A nanobody against a carboxymuconolactone decarboxylase-like protein

This site asks a binder to handle two kinds of chemistry at once. Its helices present aromatic and aliphatic side chains, which favor burial, alongside carboxylates and lysines, which are costly to take out of water without a polar partner. The target is a bacterial carboxymuconolactone decarboxylase-like domain-containing protein.

Target sequence: MAAERLNINEIDPQAFQPMYAMEKYIHGGTLGEDLLALVKIRASQINGCAYCLDMHGREAREAGVDNRRLDVLAGWREATALFSPRELAALALTEAVTMISAGGVPDDVWNDAAAQFPGTEMPLLLMAISAINVWNRLAVTTHQTLPNMPAAV

Starting nanobody: EVQLVESGGRLVRTGGSLRLSCAASGFDSFFAYLGWFRQAPGKEREVVAAIRSYFGTTWHADFVKGRFTISRDNAKNTVYLQMNSLKPEDTAVYYCAATNYFFGYGDYKYWGQGTQVTVSS

Co-folded model of the target and the binder:
Amino acid sequence: MAAERLNINEIDPQAFQPMYAMEKYIHGGTLGEDLLALVKIRASQINGCAYCLDMHGREAREAGVDNRRLDVLAGWREATALFSPRELAALALTEAVTMISAGGVPDDVWNDAAAQFPGTEMPLLLMAISAINVWNRLAVTTHQTLPNMPAAV
Amino acid sequence: EVQLVESGGRLVRTGGSLRLSCAASGFDSFFAYLGWFRQAPGKEREVVAAIRSYFGTTWHADFVKGRFTISRDNAKNTVYLQMNSLKPEDTAVYYCAATNYFFGYGDYKYWGQGTQVTVSS
């Protein structure tokens, strides 16, 4: 098991304050915790963040996302009947933004997301995807170990 | 400079009710879990109840199930513990605690000073 490289919270507790402001904006908005969890899990699968998967998997189940949808999420393009058009558009955008250096965001991906997330919803979605990618980078870079959780919690 | 401040602890009779409050200051703080803990004289601190920051998902220890209820008011950044059917063994100092949102979300790192609850026979 790789040792943690850095405990940012102990070294500089202020480092995460900008991220907490982003999370307050995102979770205070209208997207819903179930959609946010799917976005966060999908980005975390692509970026290989075990810490993020552990945390957001718990959030998804608390938000009512059933286990079958979580089990197939990484293969969502082969299981479209399990997801709404809004969820499919969010997942496609999540992948394109997460892998942005591979070719940007194709127009069809953008157009589908814009149709499903009008007005203030698109900034919320883009910030949610961006924020989870920041958390993924921080956790993977520092080899963040999974937390000890009480069995009953 | 996260601060948690408990209030509402007092002397009550067996069978009585009491509501504890915990106000969190440092509004830039963003917690994954908020919880109530207690410590009776000569005993180790134990978890009483916890609540998930956004969903209101709650957990209660078996020894308080049906009697105590944790809740929160997001607008006031306040968490509560409603304590009913109080028993002398509930006598303790009650502490509010919180975890960081992301890193350390399983570790209660922030603690209040505590509020004394005394249940008389």

Every structure and effect on binding here is a prediction, presumably a reasonable guess, and none is a measurement. Residues are numbered sequentially along each chain, not by an antibody scheme.

In the starting model, the nanobody's CDR3 lays Tyr101, Phe102, Phe103 and Tyr105 over a patch around the target's Tyr51, Met55 and Trp135. CDR2 faces the target's acidic Glu59 and Glu62, and CDR1 rests against a helix spanning target Tyr20 to His27. Each variant is compared with the parent sequence, meaning the best design up to that point.

G104P, in CDR3, is expected to be a much weaker binder. The backbone of Gly104 hydrogen-bonds to target Tyr51, whereas the proline variant has no reliable bound arrangement. Proline lacks an amide hydrogen and restricts backbone angles, either of which could upset this loop.

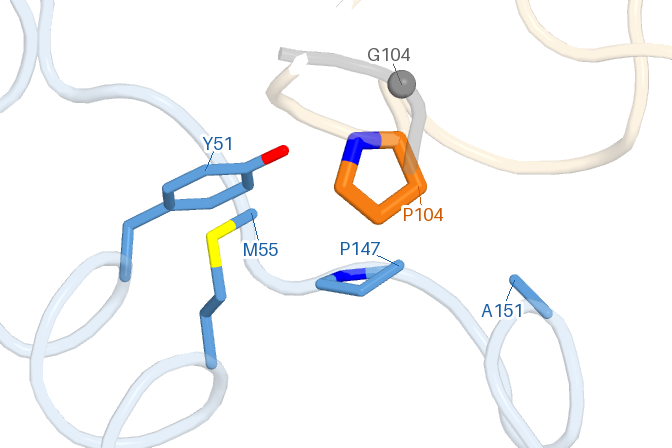
G104P beside target Tyr51, Met55 and Pro147, with the old residue in gray, the new one in orange and the target's residues in blue. Here and below, any dashes link polar atoms that lie close in one sampled model; the discussion ignores those that don't recur across predictions.

F103W leaves predicted binding about the same and is not kept. Phe103 sits among target Phe16, Tyr51, Trp135, Leu138, Ala139 and Gln144. Tryptophan gives up Tyr51, Trp135 and a backbone hydrogen bond to target Asn9, but lies against Ile8 and Asn9 and hydrogen-bonds to Gln144. The trade appears even.

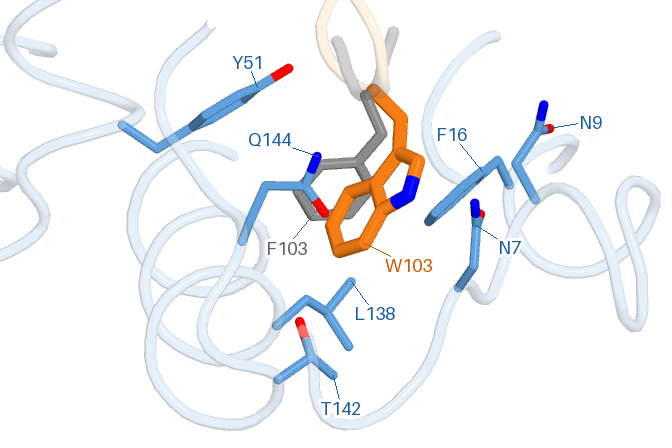
F103W among target Asn9, Phe16, Tyr51, Leu138 and Gln144.

With G106P, the nanobody is expected to bind more weakly. Gly106 of CDR3 only grazes the target loop from Pro147 to Met149, and the variant cannot be placed with confidence. There is little contact to lose, so backbone restriction is a plausible cause.

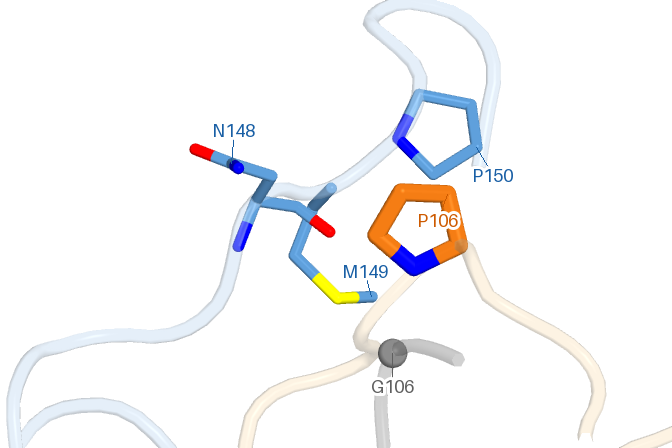
G106P laid onto the parent's pose, near target Asn148, Met149 and Pro150.

R52S, in CDR2, is also expected to be a weaker binder. Arg52 forms salt bridges with target Glu59 and Glu62, and with serine the binding mode becomes uncertain. Serine may be too short to offer either carboxylate a replacement partner.

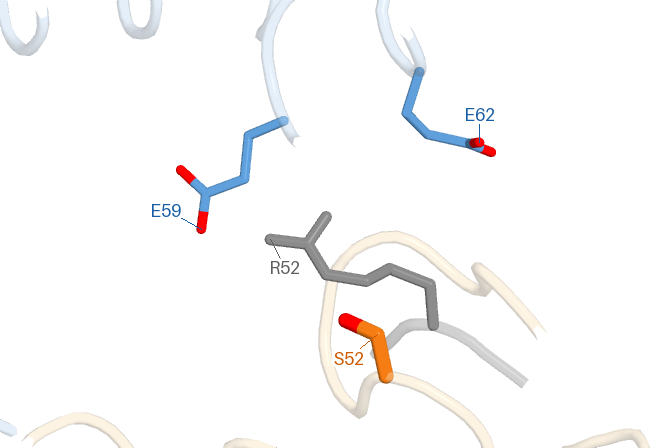
R52S opposite target Glu59 and Glu62.

F55L is expected to be a stronger binder and becomes the parent sequence. Phe55 of CDR2 touches target Glu33 and Ala63; leucine keeps both and adds Glu59 and Glu62. A smaller, branched side chain seems to settle better than a flat ring among the methylene groups of these glutamates.

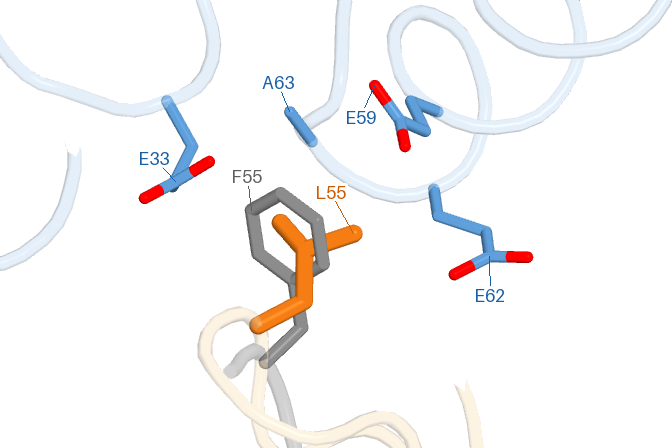
F55L with target Glu33, Glu59, Glu62 and Ala63.

G106D sharply weakens predicted binding. The parent's glycine brushes target Asn148 through Ala151, while aspartate yields no dependable complex. That stretch has no positive side chain to compensate a partly buried carboxylate, which may be the difficulty.

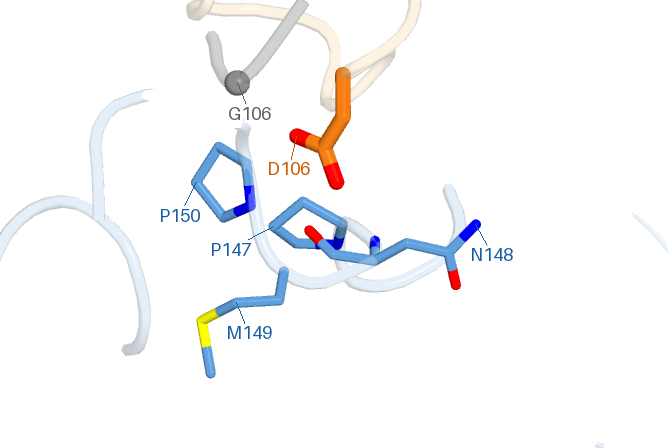
G106D beside the target loop from Pro147 to Pro150.

For G104S, the expectation is a weaker binder. The backbone hydrogen bond to target Tyr51 survives, but binder Asp28 loses its salt bridge to target Lys24, and binder Trp59 its hydrogen bond to the backbone of target Ala152. Binder Phe103 now touches target Asn9 without hydrogen-bonding to it. Even a small side chain here apparently shifts how the nanobody sits.

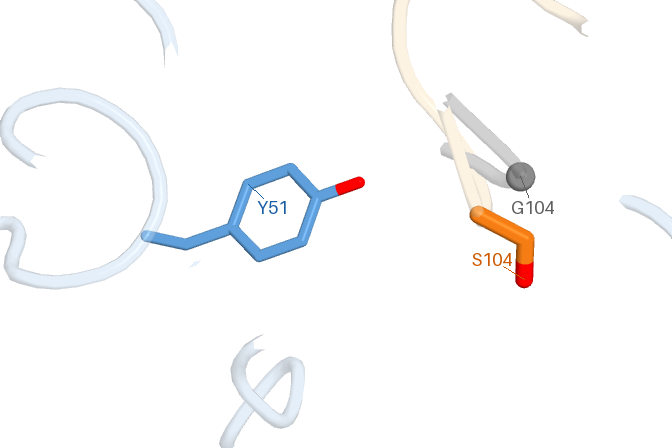
G104S next to target Tyr51.

F102M is expected to bind far more weakly. Phe102 nestles against target Tyr51, Cys52, Met55 and Trp135, with its backbone hydrogen-bonded to Tyr51; the methionine variant finds no convincing fit. Hydrophobicity alone seems insufficient, perhaps because a flexible chain cannot reproduce the ring's broad face.

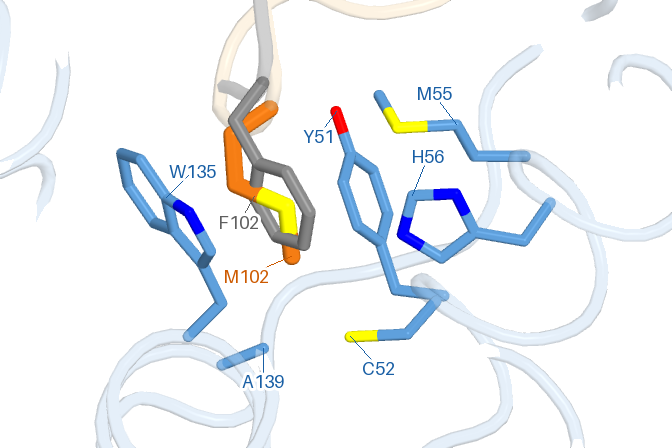
F102M among target Tyr51, Cys52, Met55 and Trp135.

Y101F likewise gives a much weaker predicted binder. Tyr101 lies against target Tyr20, Glu23 and Met55 and hydrogen-bonds to Lys40. Removing only the hydroxyl leaves the complex poorly defined, which suggests that this polar link matters alongside the ring.

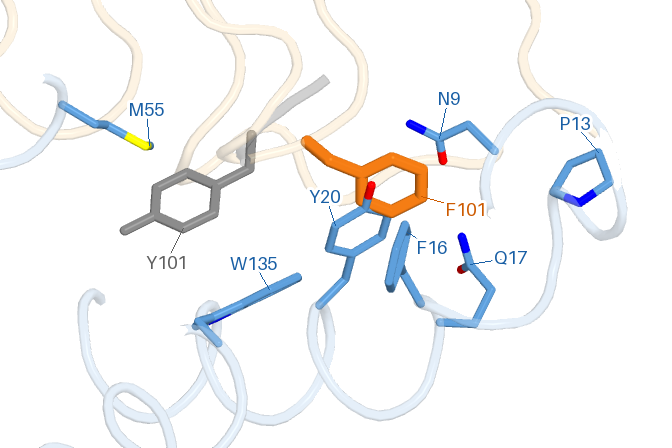
Y101F laid onto the parent's pose, with target Phe16, Tyr20, Met55 and Trp135.

Y54E, in CDR2, is expected to be a far weaker binder. Tyr54 leans on target His27, while glutamate makes no lasting contact. The hydrogen bonds from binder Trp59 to target Ala152 and from binder Tyr101 to target Lys40 also disappear. Losing the ring and bringing a negative charge toward an acidic surface could both contribute.

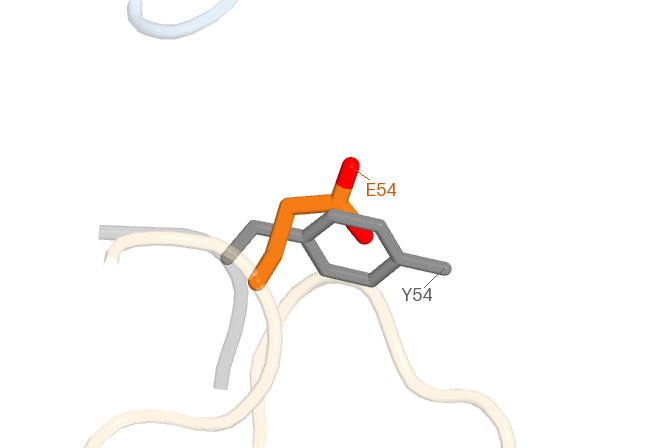
Y54E with the old binder laid onto the new pose, and no target residue close enough to draw.

F102V brings a large drop in predicted binding. The ring's contacts with target Tyr51, Cys52, Met55 and Trp135 give way to an uncertain placement. Valine is probably too short to span this patch, and together with methionine it points to a need for phenylalanine's size and shape.

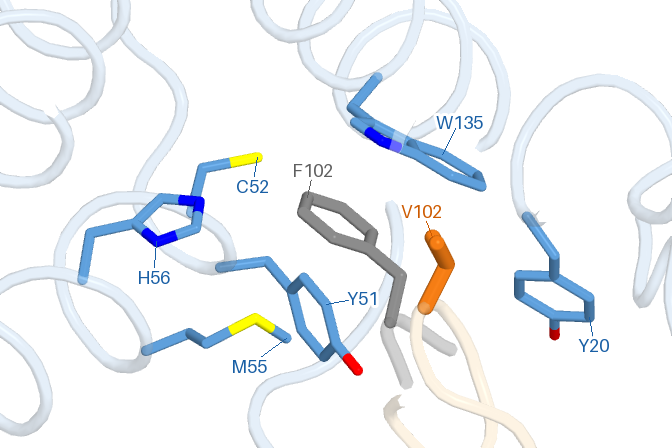
F102V with target Tyr51, Cys52, Met55 and Trp135.

G106M is expected to be a much weaker binder. Glycine's light touch on target Asn148 through Ala151 is replaced by no trustworthy arrangement. Methionine is neutral, so charge cannot account for every loss at this position, and the contacts do not explain this one.

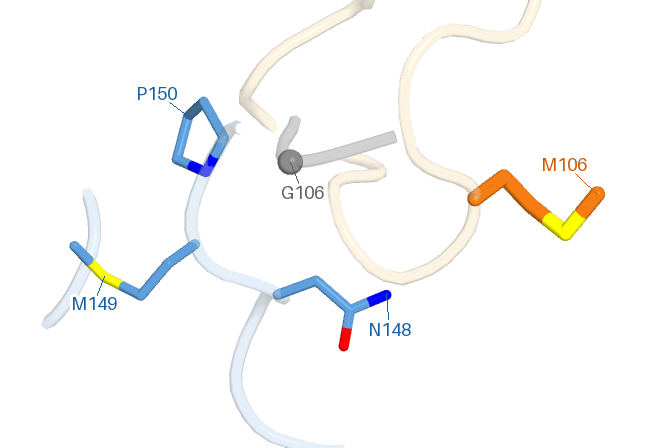
G106M laid onto the parent's pose, near target Asn148, Met149 and Pro150.

N100Y, in CDR3, lowers the expected binding strength. Asn100 scarcely reaches target Asn9 and Tyr20, whereas tyrosine rests against Asn9. Elsewhere, binder Tyr105 gains a hydrogen bond to target Arg58 and binder Phe27 loses contact with target Gln17. These mixed changes offer no clear cause, and they show that added contacts need not improve a design.

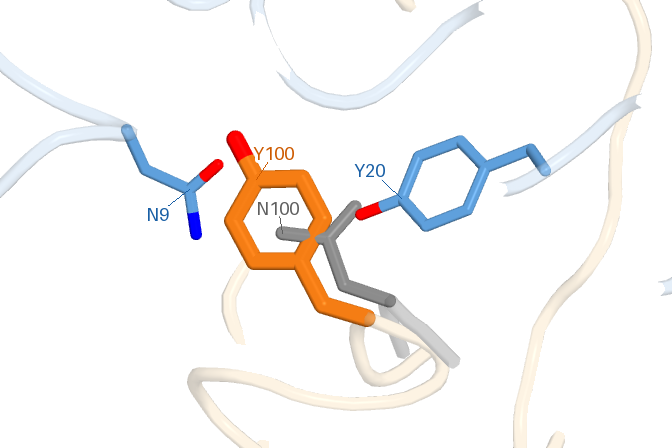
N100Y beside target Asn9 and Tyr20.

R52N is expected to be a stronger binder and joins F55L in the parent sequence. Arginine's salt bridges to target Glu59 and Glu62 are replaced by a hydrogen bond from Asn52 to Glu62, while binder Tyr54 now touches and hydrogen-bonds to Glu59. Both carboxylates thus keep a partner without the positive charge. Asparagine may have a reach and geometry that serine lacks, although serine was tried before Leu55 was present.

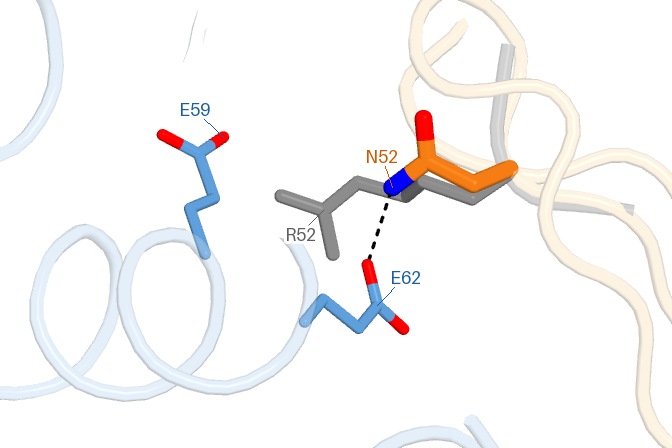
R52N opposite target Glu59 and Glu62.

G106L strengthens predicted binding and is carried forward too. Where glycine skims target Met149 and Pro150, leucine sits against Pro147, a suitable nonpolar partner. Its branched shape may fit where proline, aspartate and methionine do not. Those were all tried with Arg52 in the binder, however, so the changed background could also matter.

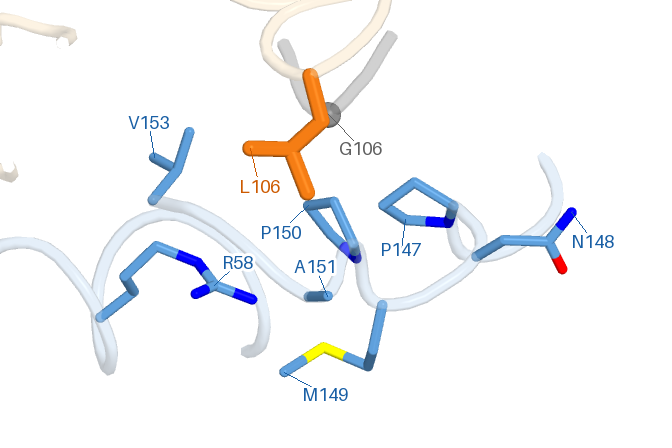
G106L with target Arg58, Pro147, Met149 and Pro150.

With F103N, a far weaker binder is expected. Phe103 occupies the largely hydrophobic pocket lined by target Phe16, Tyr51, Trp135, Leu138 and Ala139, and the asparagine variant has no well-defined docking. A small amide would presumably leave this space underfilled and be costly to bury.

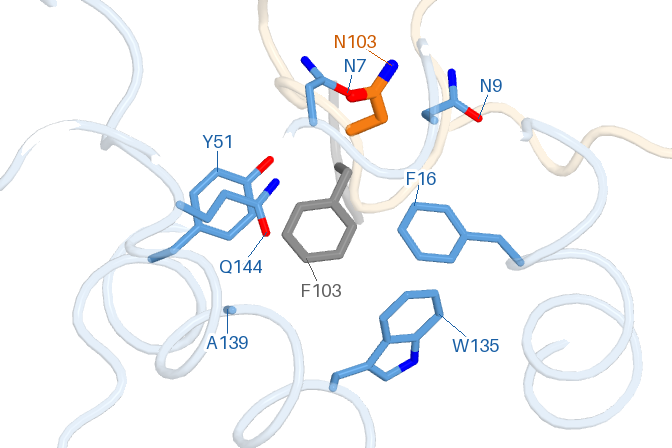
F103N among target Phe16, Tyr51, Trp135, Ala139 and Gln144.

F30M, in CDR1, is expected to bind about as well as the parent sequence, which stays unchanged. Methionine retains the ring's contacts with target Tyr20, Glu23 and Lys24 but not His27. Binder Phe102 picks up target His56, and binder Tyr33 loses target Val153. This helix face seems to accept either large nonpolar side chain.

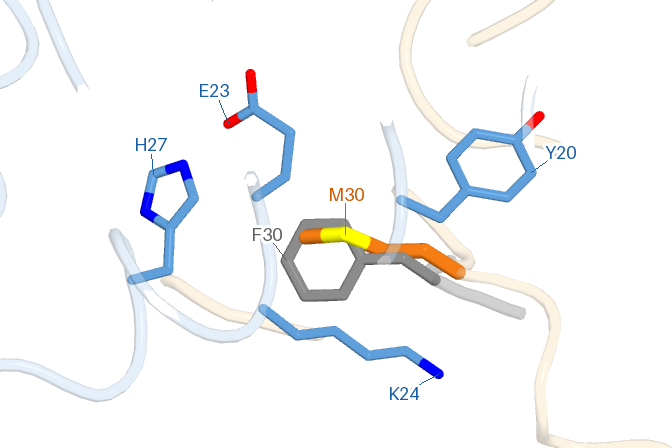
F30M against target Tyr20, Glu23, Lys24 and His27.

D107G, in CDR3, is predicted to weaken binding greatly. Asp107 has no persistent contact with the target, yet the glycine variant cannot be positioned reliably. Interface contacts do not explain this; the aspartate may support the loop's shape, or glycine may make it too mobile.

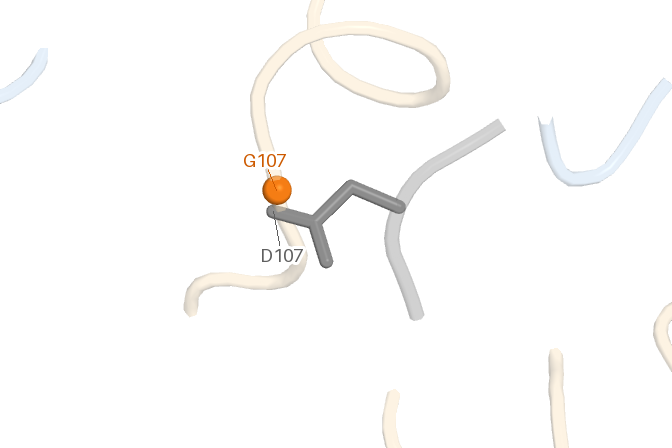
D107G, with no target residue close enough to draw.

The best design overall is R52N+F55L+G106L. It is expected to be a much stronger binder than the starting nanobody, and its interface is modelled with moderate confidence.

Final nanobody: EVQLVESGGRLVRTGGSLRLSCAASGFDSFFAYLGWFRQAPGKEREVVAAINSYLGTTWHADFVKGRFTISRDNAKNTVYLQMNSLKPEDTAVYYCAATNYFFGYLDYKYWGQGTQVTVSS

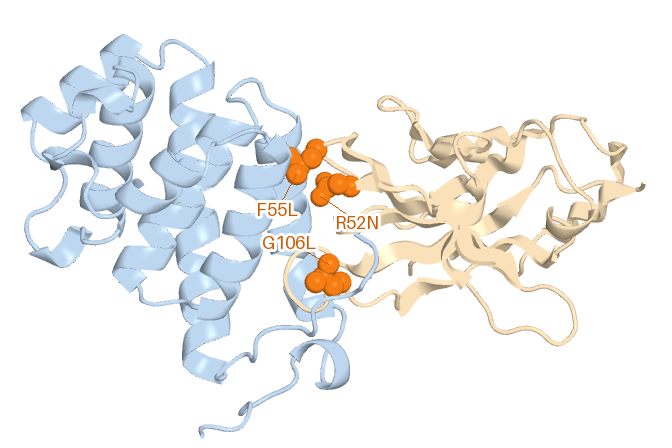
The whole final complex, with the target in pale blue, the binder in pale orange and the side chains of R52N+F55L+G106L as orange spheres.

The predictions favor a binder built around an aromatic CDR3. Position 101 wants tyrosine, with its hydroxyl reaching target Lys40; 102 wants phenylalanine; and 103 wants a large ring, either phenylalanine or tryptophan. Binder Tyr105, never varied, covers target Tyr51, Met55 and Pro147 and hydrogen-bonds to Asp54. The binder's Asn100, Gly104 and Asp107 are best retained despite contributing little side-chain contact.

Around that core, the models favor neutral hydrogen-bond donors, Asn52 and Tyr54, facing the target's Glu62 and Glu59. They also favor leucine at binder positions 55 and 106, the latter tested only alongside Asn52 and Leu55, and accept phenylalanine or methionine at 30. They argue against proline at 104 or 106, acidic side chains at 54 or 106, serine at 52 or 104, and the nonaromatic replacements tried at 102 and 103. Nor should one hydrophobic residue be assumed to stand in for another: methionine is tolerated at 30 but strongly disfavored where it was tried at 102 and 106.